Reshaping a nanobody against a DUF503 protein

The starting design is a 122-residue nanobody that lies along a mostly helical face of its target, a DUF503 domain-containing protein from an unclassified Spirochaetota bacterium. Every structure and outcome here is computed, and nothing has been measured.

Target: MIIGLLTIQIDIPHWETVKERRNLIRSIKDKIRKKFNVSVSEIVEEDHFGQKTIIAVSAVSNETDHLNSVLSNVYNLVERFHPDIIHSYSTNFIVHE

Starting design: QVQLVETGGGLVQAGGSLRLSCAASGNTSSINIMGWYRQAPGKQRELVAAITSDGDPTYADSVQGRFTISRDNAKNAVYLQMNSLTPEDTAVYFCNARTPVNLMGSKREAYWGQGTQVTVSS

Backbone model:
């Protein structure tokens, strides 16, 4: 069993209101859920420079290539709609025996 | 390196039409997705339409049914037919070209044009 994890760090301009920021994140999560059978959550982390917003996406499969295809398509959807807000992304594939 | 050149912008009255064109040149072999984004003053740049090399389009909800994106792979060109224009469509329109990300393999490549002004008067 393999767990695929995609994290997308979002860089939302500081001049956006709290409400506009929350609406944007909700919209992204809704687009992902509508098209893909994956788990998606917003993660807020803090460092000494402030808060950062992460969209975390996960799926499970026996096949790494399937997970890579699904999670790559999730990333490409987010970038297509919002190319200017993606700060960074990372992916992990975790084998569970 | 990829260069993108937009043409077709201008001033048009509400209800009118414009056709935008964008040609890509340079090392275009990895480019798979092309599209149009727009930015009005004081607003974030937003998707208008994008199309894959297979001809599969994506539209923003605000333009669905009024705008049509098309692509000529042989010319590395993308076109945006804009009909039923309203003053809310006034913006700088940017051509964009990119590789789709493969999370295990490819690095992200994205290229932007300089933009073309579209102004819709009432």
């Amino acid at each position: 069993m393999i767990i695929g994890l995609l994290t997308i760090q979002i860089d939302i301009p500081h001049w956006e209101t709290v409400k506009e920021r929350r609406n944007l994140i909700r919209s992204i999560k809704d687009k992902i859920r509508k098209k893909f059978n994956v788990s998606v959550s917003e993660i807020v982390e803090e460092d000494h420079f402030g808060q950062k917003t992460i969209i975390a996406v996960s799926a499970v499969s026996n096949e790494t290539d399937h997970l890579n295809s699904v999670l790559s398509n999730v990333y490409n959807l987010v970038e297509r709609f919002h190319p200017d807000i993606i700060h960074s992304y990372s992916t992990n594939f975790i084998v569970h025996e | 390196q990829v260069q993108l050149v937009e043409t077709g912008g201008g001033l048009v009255q509400a209800g009118g039409s414009l056709r935008l064109s964008c040609a890509a040149s340079g090392n275009t072999s990895s480019i798979n997705i092309m599209g149009w984004y727009r930015q009005a003053p004081g607003k974030q740049r937003e998707l208008v339409a994008a199309i894959t090399s297979d001809g599969d389009p994506t539209y923003a909800d605000s333009v669905q049914g009024r705008f049509t994106i098309s692509r000529d792979n042989a010319k590395n060109a993308v076109y945006l037919q804009m009909n039923s224009l309203t003053p809310e469509d006034t913006a700088v329109y940017f051509c964009n070209a990119r590789t789709p990300v493969n999370l295990m393999g490819s690095k992200r490549e994205a290229y932007w044009g300089q933009g073309t002004q579209v102004t819709v008067s009432s």

Numbering runs sequentially along each chain, with no antibody scheme. At one end of the site, the binder's CDR3 loop settles L103 among the target's L6, L71, S72, Y75, Y89 and T91. At the other, its framework and CDR2 cover the target's R80, F81, P83 and D84. Each design is compared with the best so far, the incumbent.

The binder's T58, in CDR2, hydrogen-bonds to the target's R80 and rests against R80 and F81. Does T58Q bind better or worse?

Result: worse; predicted binding drops. Glutamine keeps the hydrogen bond and the F81 contact, but neither it nor the binder's A50 now lies against R80. The longer side chain probably fits less snugly.

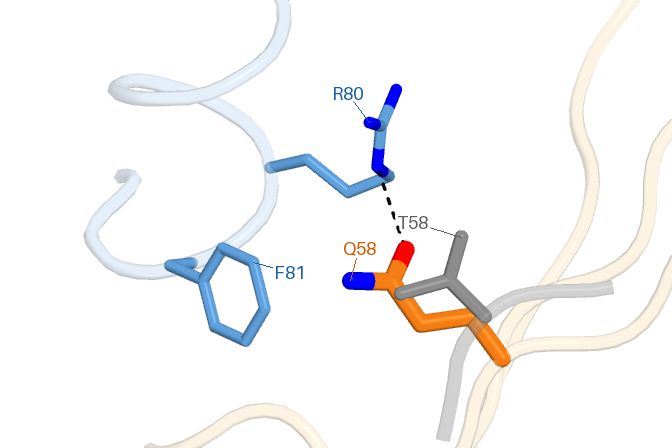
T58Q beside target R80 and F81, with the old side chain gray, the new one orange and target residues blue. Only one of the repeated predictions is pictured each time, with dashes for its possible hydrogen bonds; a bond that most other predictions lack is treated as absent in the text.

M104, in CDR3, touches the target's T64, N68 and F93, and its backbone bonds to N68. Which binds more strongly, M104P or the incumbent?

Result: the incumbent, by prediction. Proline only grazes N68 and F93, and the binder's L103 loses touch with target L6, though it gains a backbone bond to N68. Proline lacks both methionine's reach and a backbone NH, and either could matter.

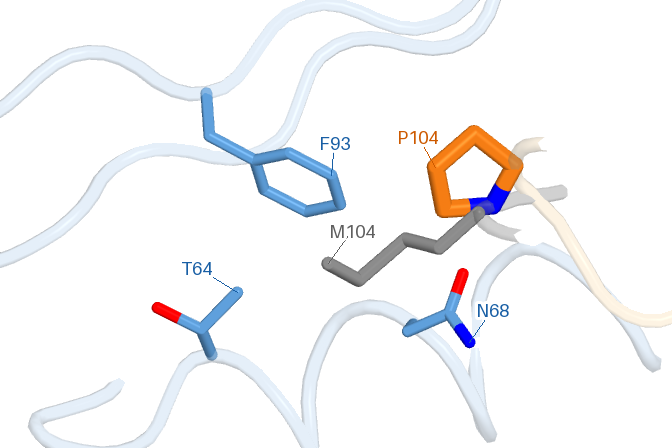
M104P with target T64, N68 and F93.

The binder's N102 hydrogen-bonds to the target's N68. Would you expect N102L to loosen the hold?

Result: yes, the modelled hold loosens. Leucine merely brushes target S72, apparently giving up a polar contact for nothing in return.

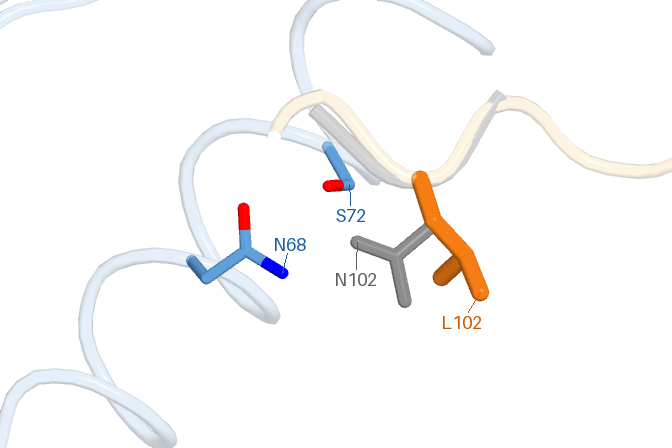
N102L with target N68 and S72.

In CDR3, R98 leans on the target's E79, while L103 fills the largely hydrophobic patch around target L71 and Y75. Does R98Q+L103F help or hurt?

Result: it hurts predicted binding. Phenylalanine keeps leucine's partners and adds a backbone bond to N68, while glutamine hardly reaches E79. Losing a positive charge near that acid is a plausible cause, but the swaps are not separated.

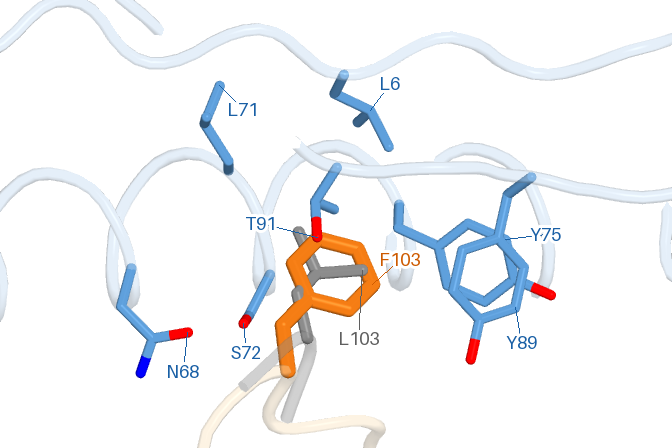
L103F with target L6, N68, L71, S72, Y75, Y89 and T91.

T58 both bonds to and lies against the target's R80, and CDR3's S106 skims target Y89. How does T58V+S106G rank against the incumbent?

Result: the incumbent is predicted to be stronger. Valine still touches R80 and F81 but cannot make the hydrogen bond, and glycine has no steady contact. Either swap could be responsible, though both T58 variants suggest a benefit from being compact and polar at once.

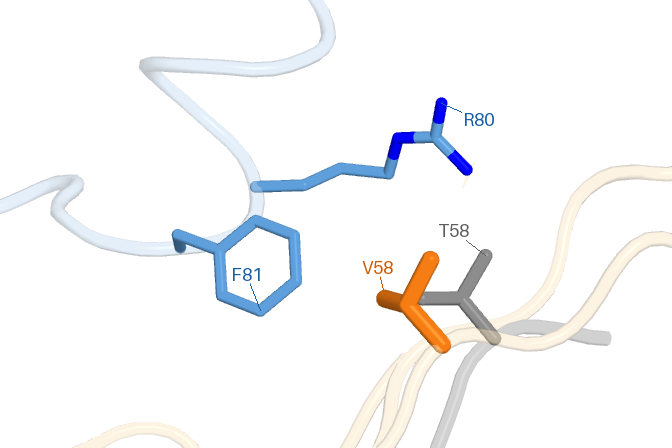
T58V with target R80 and F81.

N102 bonds to the target's N68, and L103 occupies the hydrophobic patch. Would N102D+L103Y loosen the hold?

Result: yes, the predicted hold is far weaker. Aspartate scarcely meets N68 or S72, and tyrosine lies against N68, T91 and F93, away from most of leucine's partners. The binder's V101 and M104 lose backbone bonds to target N76 and N68, suggesting that the pair unsettles the loop.

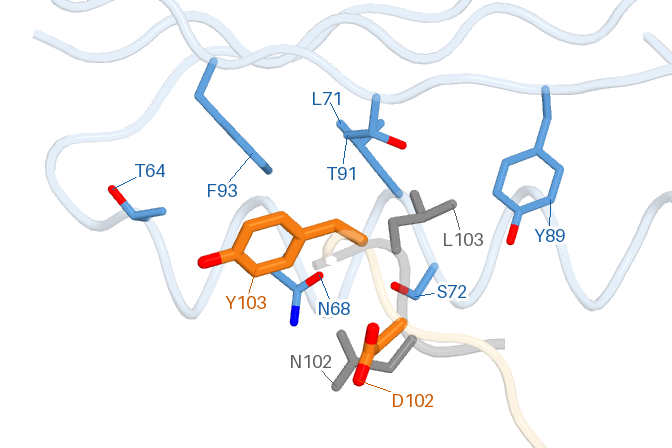
N102D+L103Y with target T64, N68, L71, S72, Y89, T91 and F93.

P100, in CDR3, makes only glancing contact with the target's N76. Is P100E better or worse?

Result: better; predicted binding improves, and this design becomes the incumbent. Glutamate lies against N76 and forms a salt bridge with target R80. The gain probably comes from putting a well-matched charge at a position that did little.

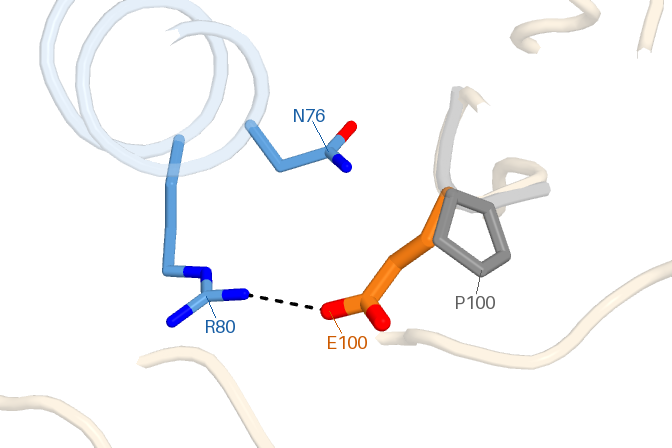
P100E with target N76 and R80.

The binder's R98 now sits close to the like-charged target R80, and L103 remains in its patch. Which is stronger, R98K+L103F or the incumbent?

Result: the incumbent, by a wide predicted margin. Phenylalanine again keeps leucine's partners, but lysine bonds to the backbone of target P83, and the framework's Y37 loses its contacts with target R80 and P83. The trouble may lie at that end of the site, although neither swap is isolated.

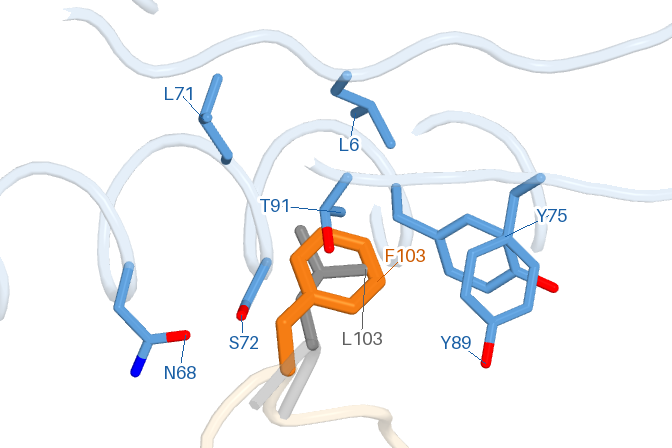
L103F with target L6, N68, L71, S72, Y75, Y89 and T91.

E100 pairs with the target's R80, and M104 covers target T64, N68 and F93. Would E100G+M104A loosen the hold?

Result: yes, it loosens in the model. Glycine has no salt bridge to offer, and alanine retains only the backbone bond to N68. Both losses plausibly contribute.

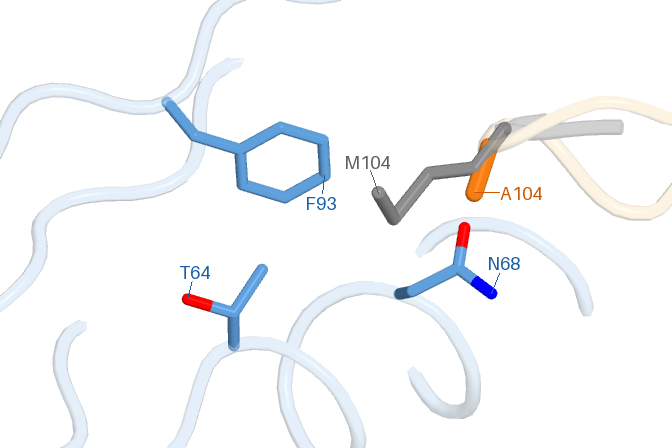
M104A with target T64, N68 and F93.

The binder's R98 still has the target's positive R80 as a close neighbor. Does R98H bind better or worse?

Result: worse; computed binding falls. Histidine finds no steady partner, and the binder's R108 loses a hydrogen bond to target Y75. Arginine may support the loop in a way that outweighs any repulsion.

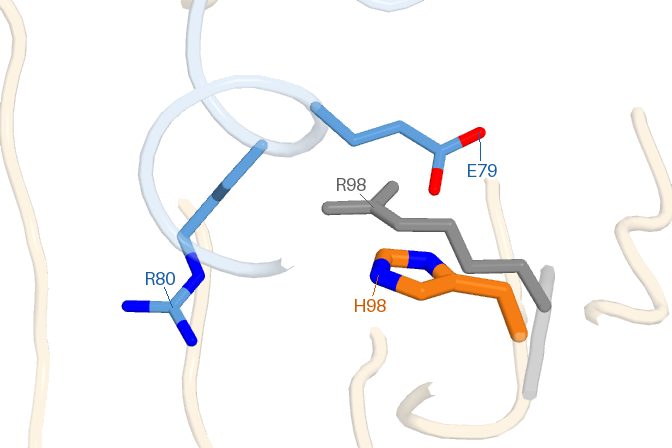
R98H with target E79 and R80.

Y59, in CDR2, just brushes the target's F81. How does Y59A rank against the incumbent?

Result: they look equivalent in the prediction, so the incumbent stays. Alanine makes no steady contact, but there was probably little to lose.

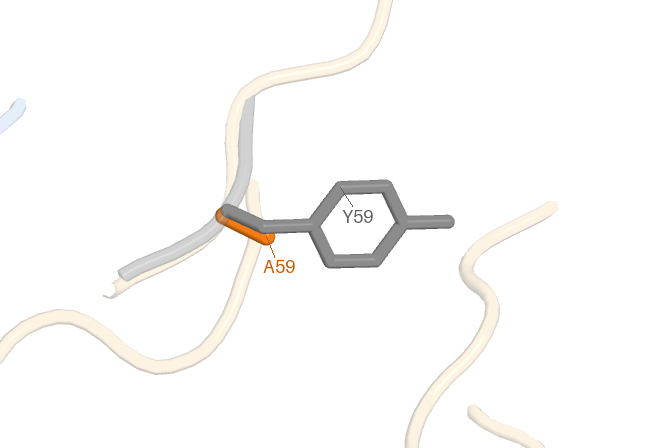
Y59A, with no target residue close enough to be drawn.

E100 contacts the target's N76 and R80, and N102 bonds to target N68. Would E100Y+N102Q loosen the hold?

Result: no, the predicted hold is about the same, and the incumbent stays. Tyrosine lies on target S72 and N76 and hydrogen-bonds to N73, while glutamine keeps the N68 bond. These contacts may compensate for the missing salt bridge.

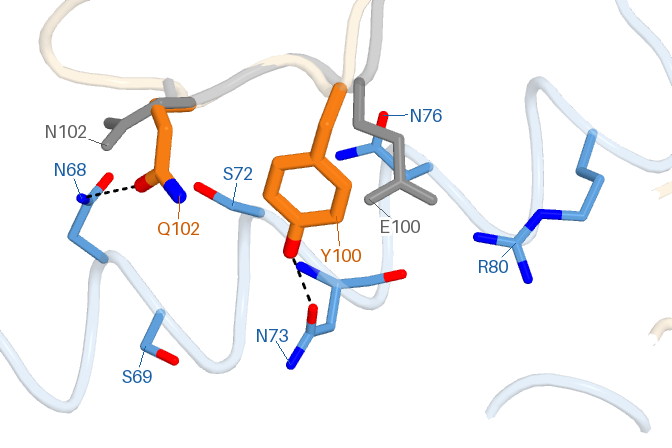
E100Y+N102Q with target N68, S69, S72, N73, N76 and R80.

N102 still bonds to the target's N68, and L103 still fills the patch by target L71 and Y75. Is N102T+L103Y better or worse?

Result: better; predicted binding improves, and both swaps join P100E in the incumbent. Tyrosine leaves the patch to lie against N68, while the binder's M104 moves onto S72 and Y75. The backbones of binder residues 102, 103 and 104 all bond to target S72.

This rearrangement probably explains the gain, but neither swap can be credited alone. L103Y fared very differently alongside N102D, before P100E was present, so its effect seems to depend on the rest of the loop.

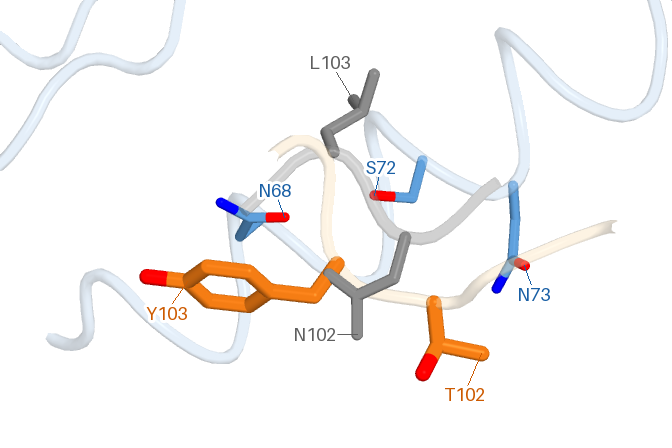
N102T+L103Y with target N68, S72 and N73, the old binder laid onto the new pose.

CDR2's T52 grazes the target's R80. CDR3's R108 rests on target Y75, bonds to N76 and forms a salt bridge with E79. Which is stronger, T52K+R108M or the incumbent?

Result: the incumbent is predicted to be far stronger. The variant cannot be placed reliably, so its contacts are unknown. Added positive charge near R80 and the removal of the E79 salt bridge are both suspects.

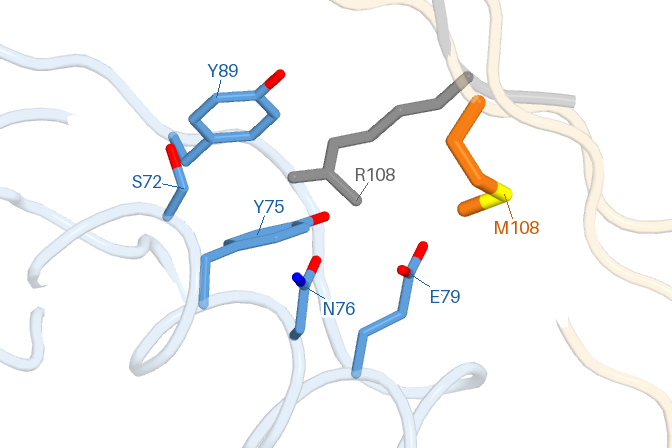
R108M laid onto the earlier design's pose, with target S72, Y75, N76, E79 and Y89.

I33, in CDR1, lies against the target's R80. Would I33K loosen the hold?

Result: yes, drastically in the prediction, which again yields no trustworthy binding position. Lysine would replace a hydrophobic contact with a positive charge next to an arginine, a likely source of repulsion.

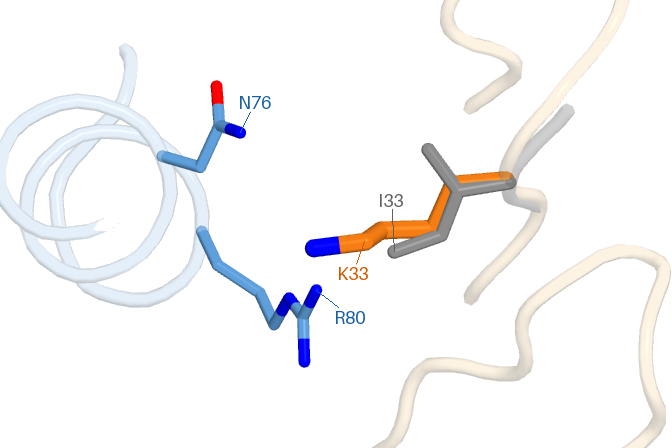
I33K laid onto the earlier design's pose, with target N76 and R80.

Y103 rests on the target's N68 and bonds through its backbone to S72, while R108 engages target Y75, N76 and E79. Does Y103Q+R108D help or hurt?

Result: it hurts predicted binding. Glutamine hardly touches N68, aspartate bonds to Y75 but faces the like-charged E79, and the loop's backbone bonds to S72 disappear. Charge repulsion and the missing ring could each contribute.

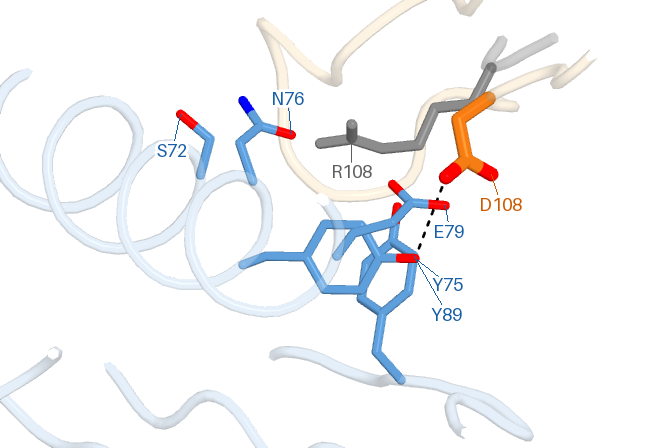
R108D with target S72, Y75, N76, E79 and Y89.

Y103 sets its ring against the target's N68. How does Y103H rank against the incumbent?

Result: they appear equivalent in the model, and tyrosine stays. Histidine keeps the N68 contact and the backbone bond to S72, and adds a hydrogen bond to N68. A smaller polar ring seems able to do the same job.

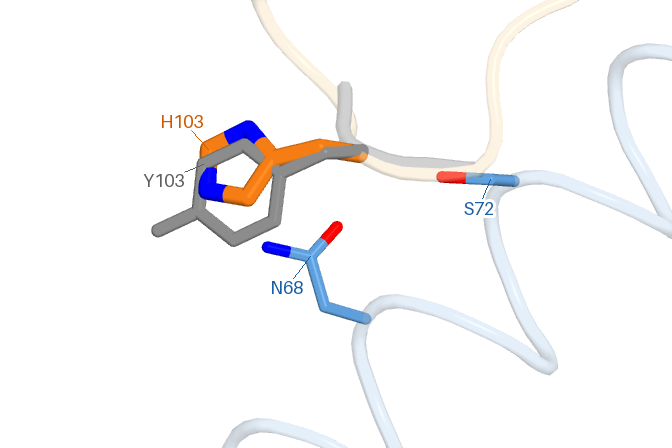
Y103H with target N68 and S72.

In this incumbent, R98 forms a salt bridge with the target's E79 while remaining near target R80. Would R98M loosen the hold?

Result: yes, the predicted hold is far weaker. Methionine still touches E79 but has no charge to pair with it. The nanobody shifts, and despite new bonds to target I86 and Y89, its E100 loses both N76 and R80. Arginine probably helps keep CDR3 in register.

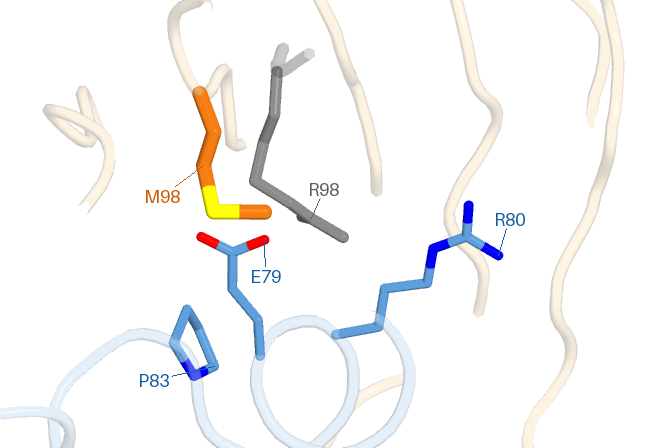
R98M with target E79, R80 and P83.

The best design overall is P100E+N102T+L103Y. It is predicted to bind far better than the start, with moderate confidence in the modelled interface.

Final design: QVQLVETGGGLVQAGGSLRLSCAASGNTSSINIMGWYRQAPGKQRELVAAITSDGDPTYADSVQGRFTISRDNAKNAVYLQMNSLTPEDTAVYFCNARTEVTYMGSKREAYWGQGTQVTVSS

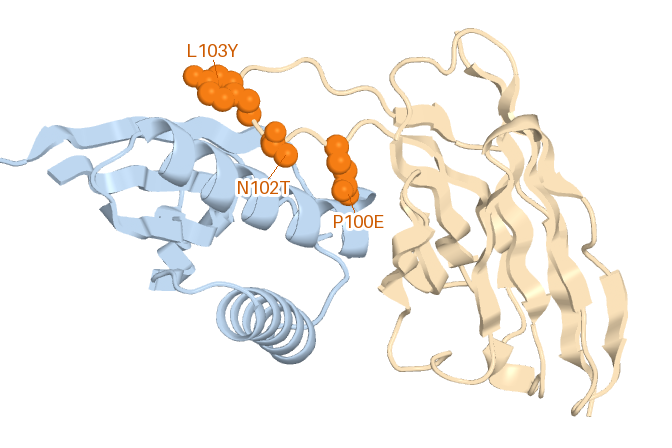
The final complex, with the target pale blue, the binder pale orange and the side chains that differ from the start as orange spheres.

The predictions favor a binder that matches the target's adjacent charges. Target E79 is met by arginines at binder positions 98 and 108, and every design replacing either ranks lower. Target R80 suits glutamate at 100, hydrophobic isoleucine at 33 and compact, hydrogen-bonding threonine at 58. The framework's Y37, Q44, R45, L47 and W112 complete that end of the interface, though none was varied.

Around the target's N68, S72 and Y75, the models favor a CDR3 that offers backbone hydrogen bonds, with threonine at 102 alongside tyrosine or histidine at 103, and a long hydrophobic methionine at 104. Position 59 tolerates alanine. They disfavor added lysines near target R80, an acid facing target E79, leucine at 102, proline at 104, and the pairing of N102D with L103Y.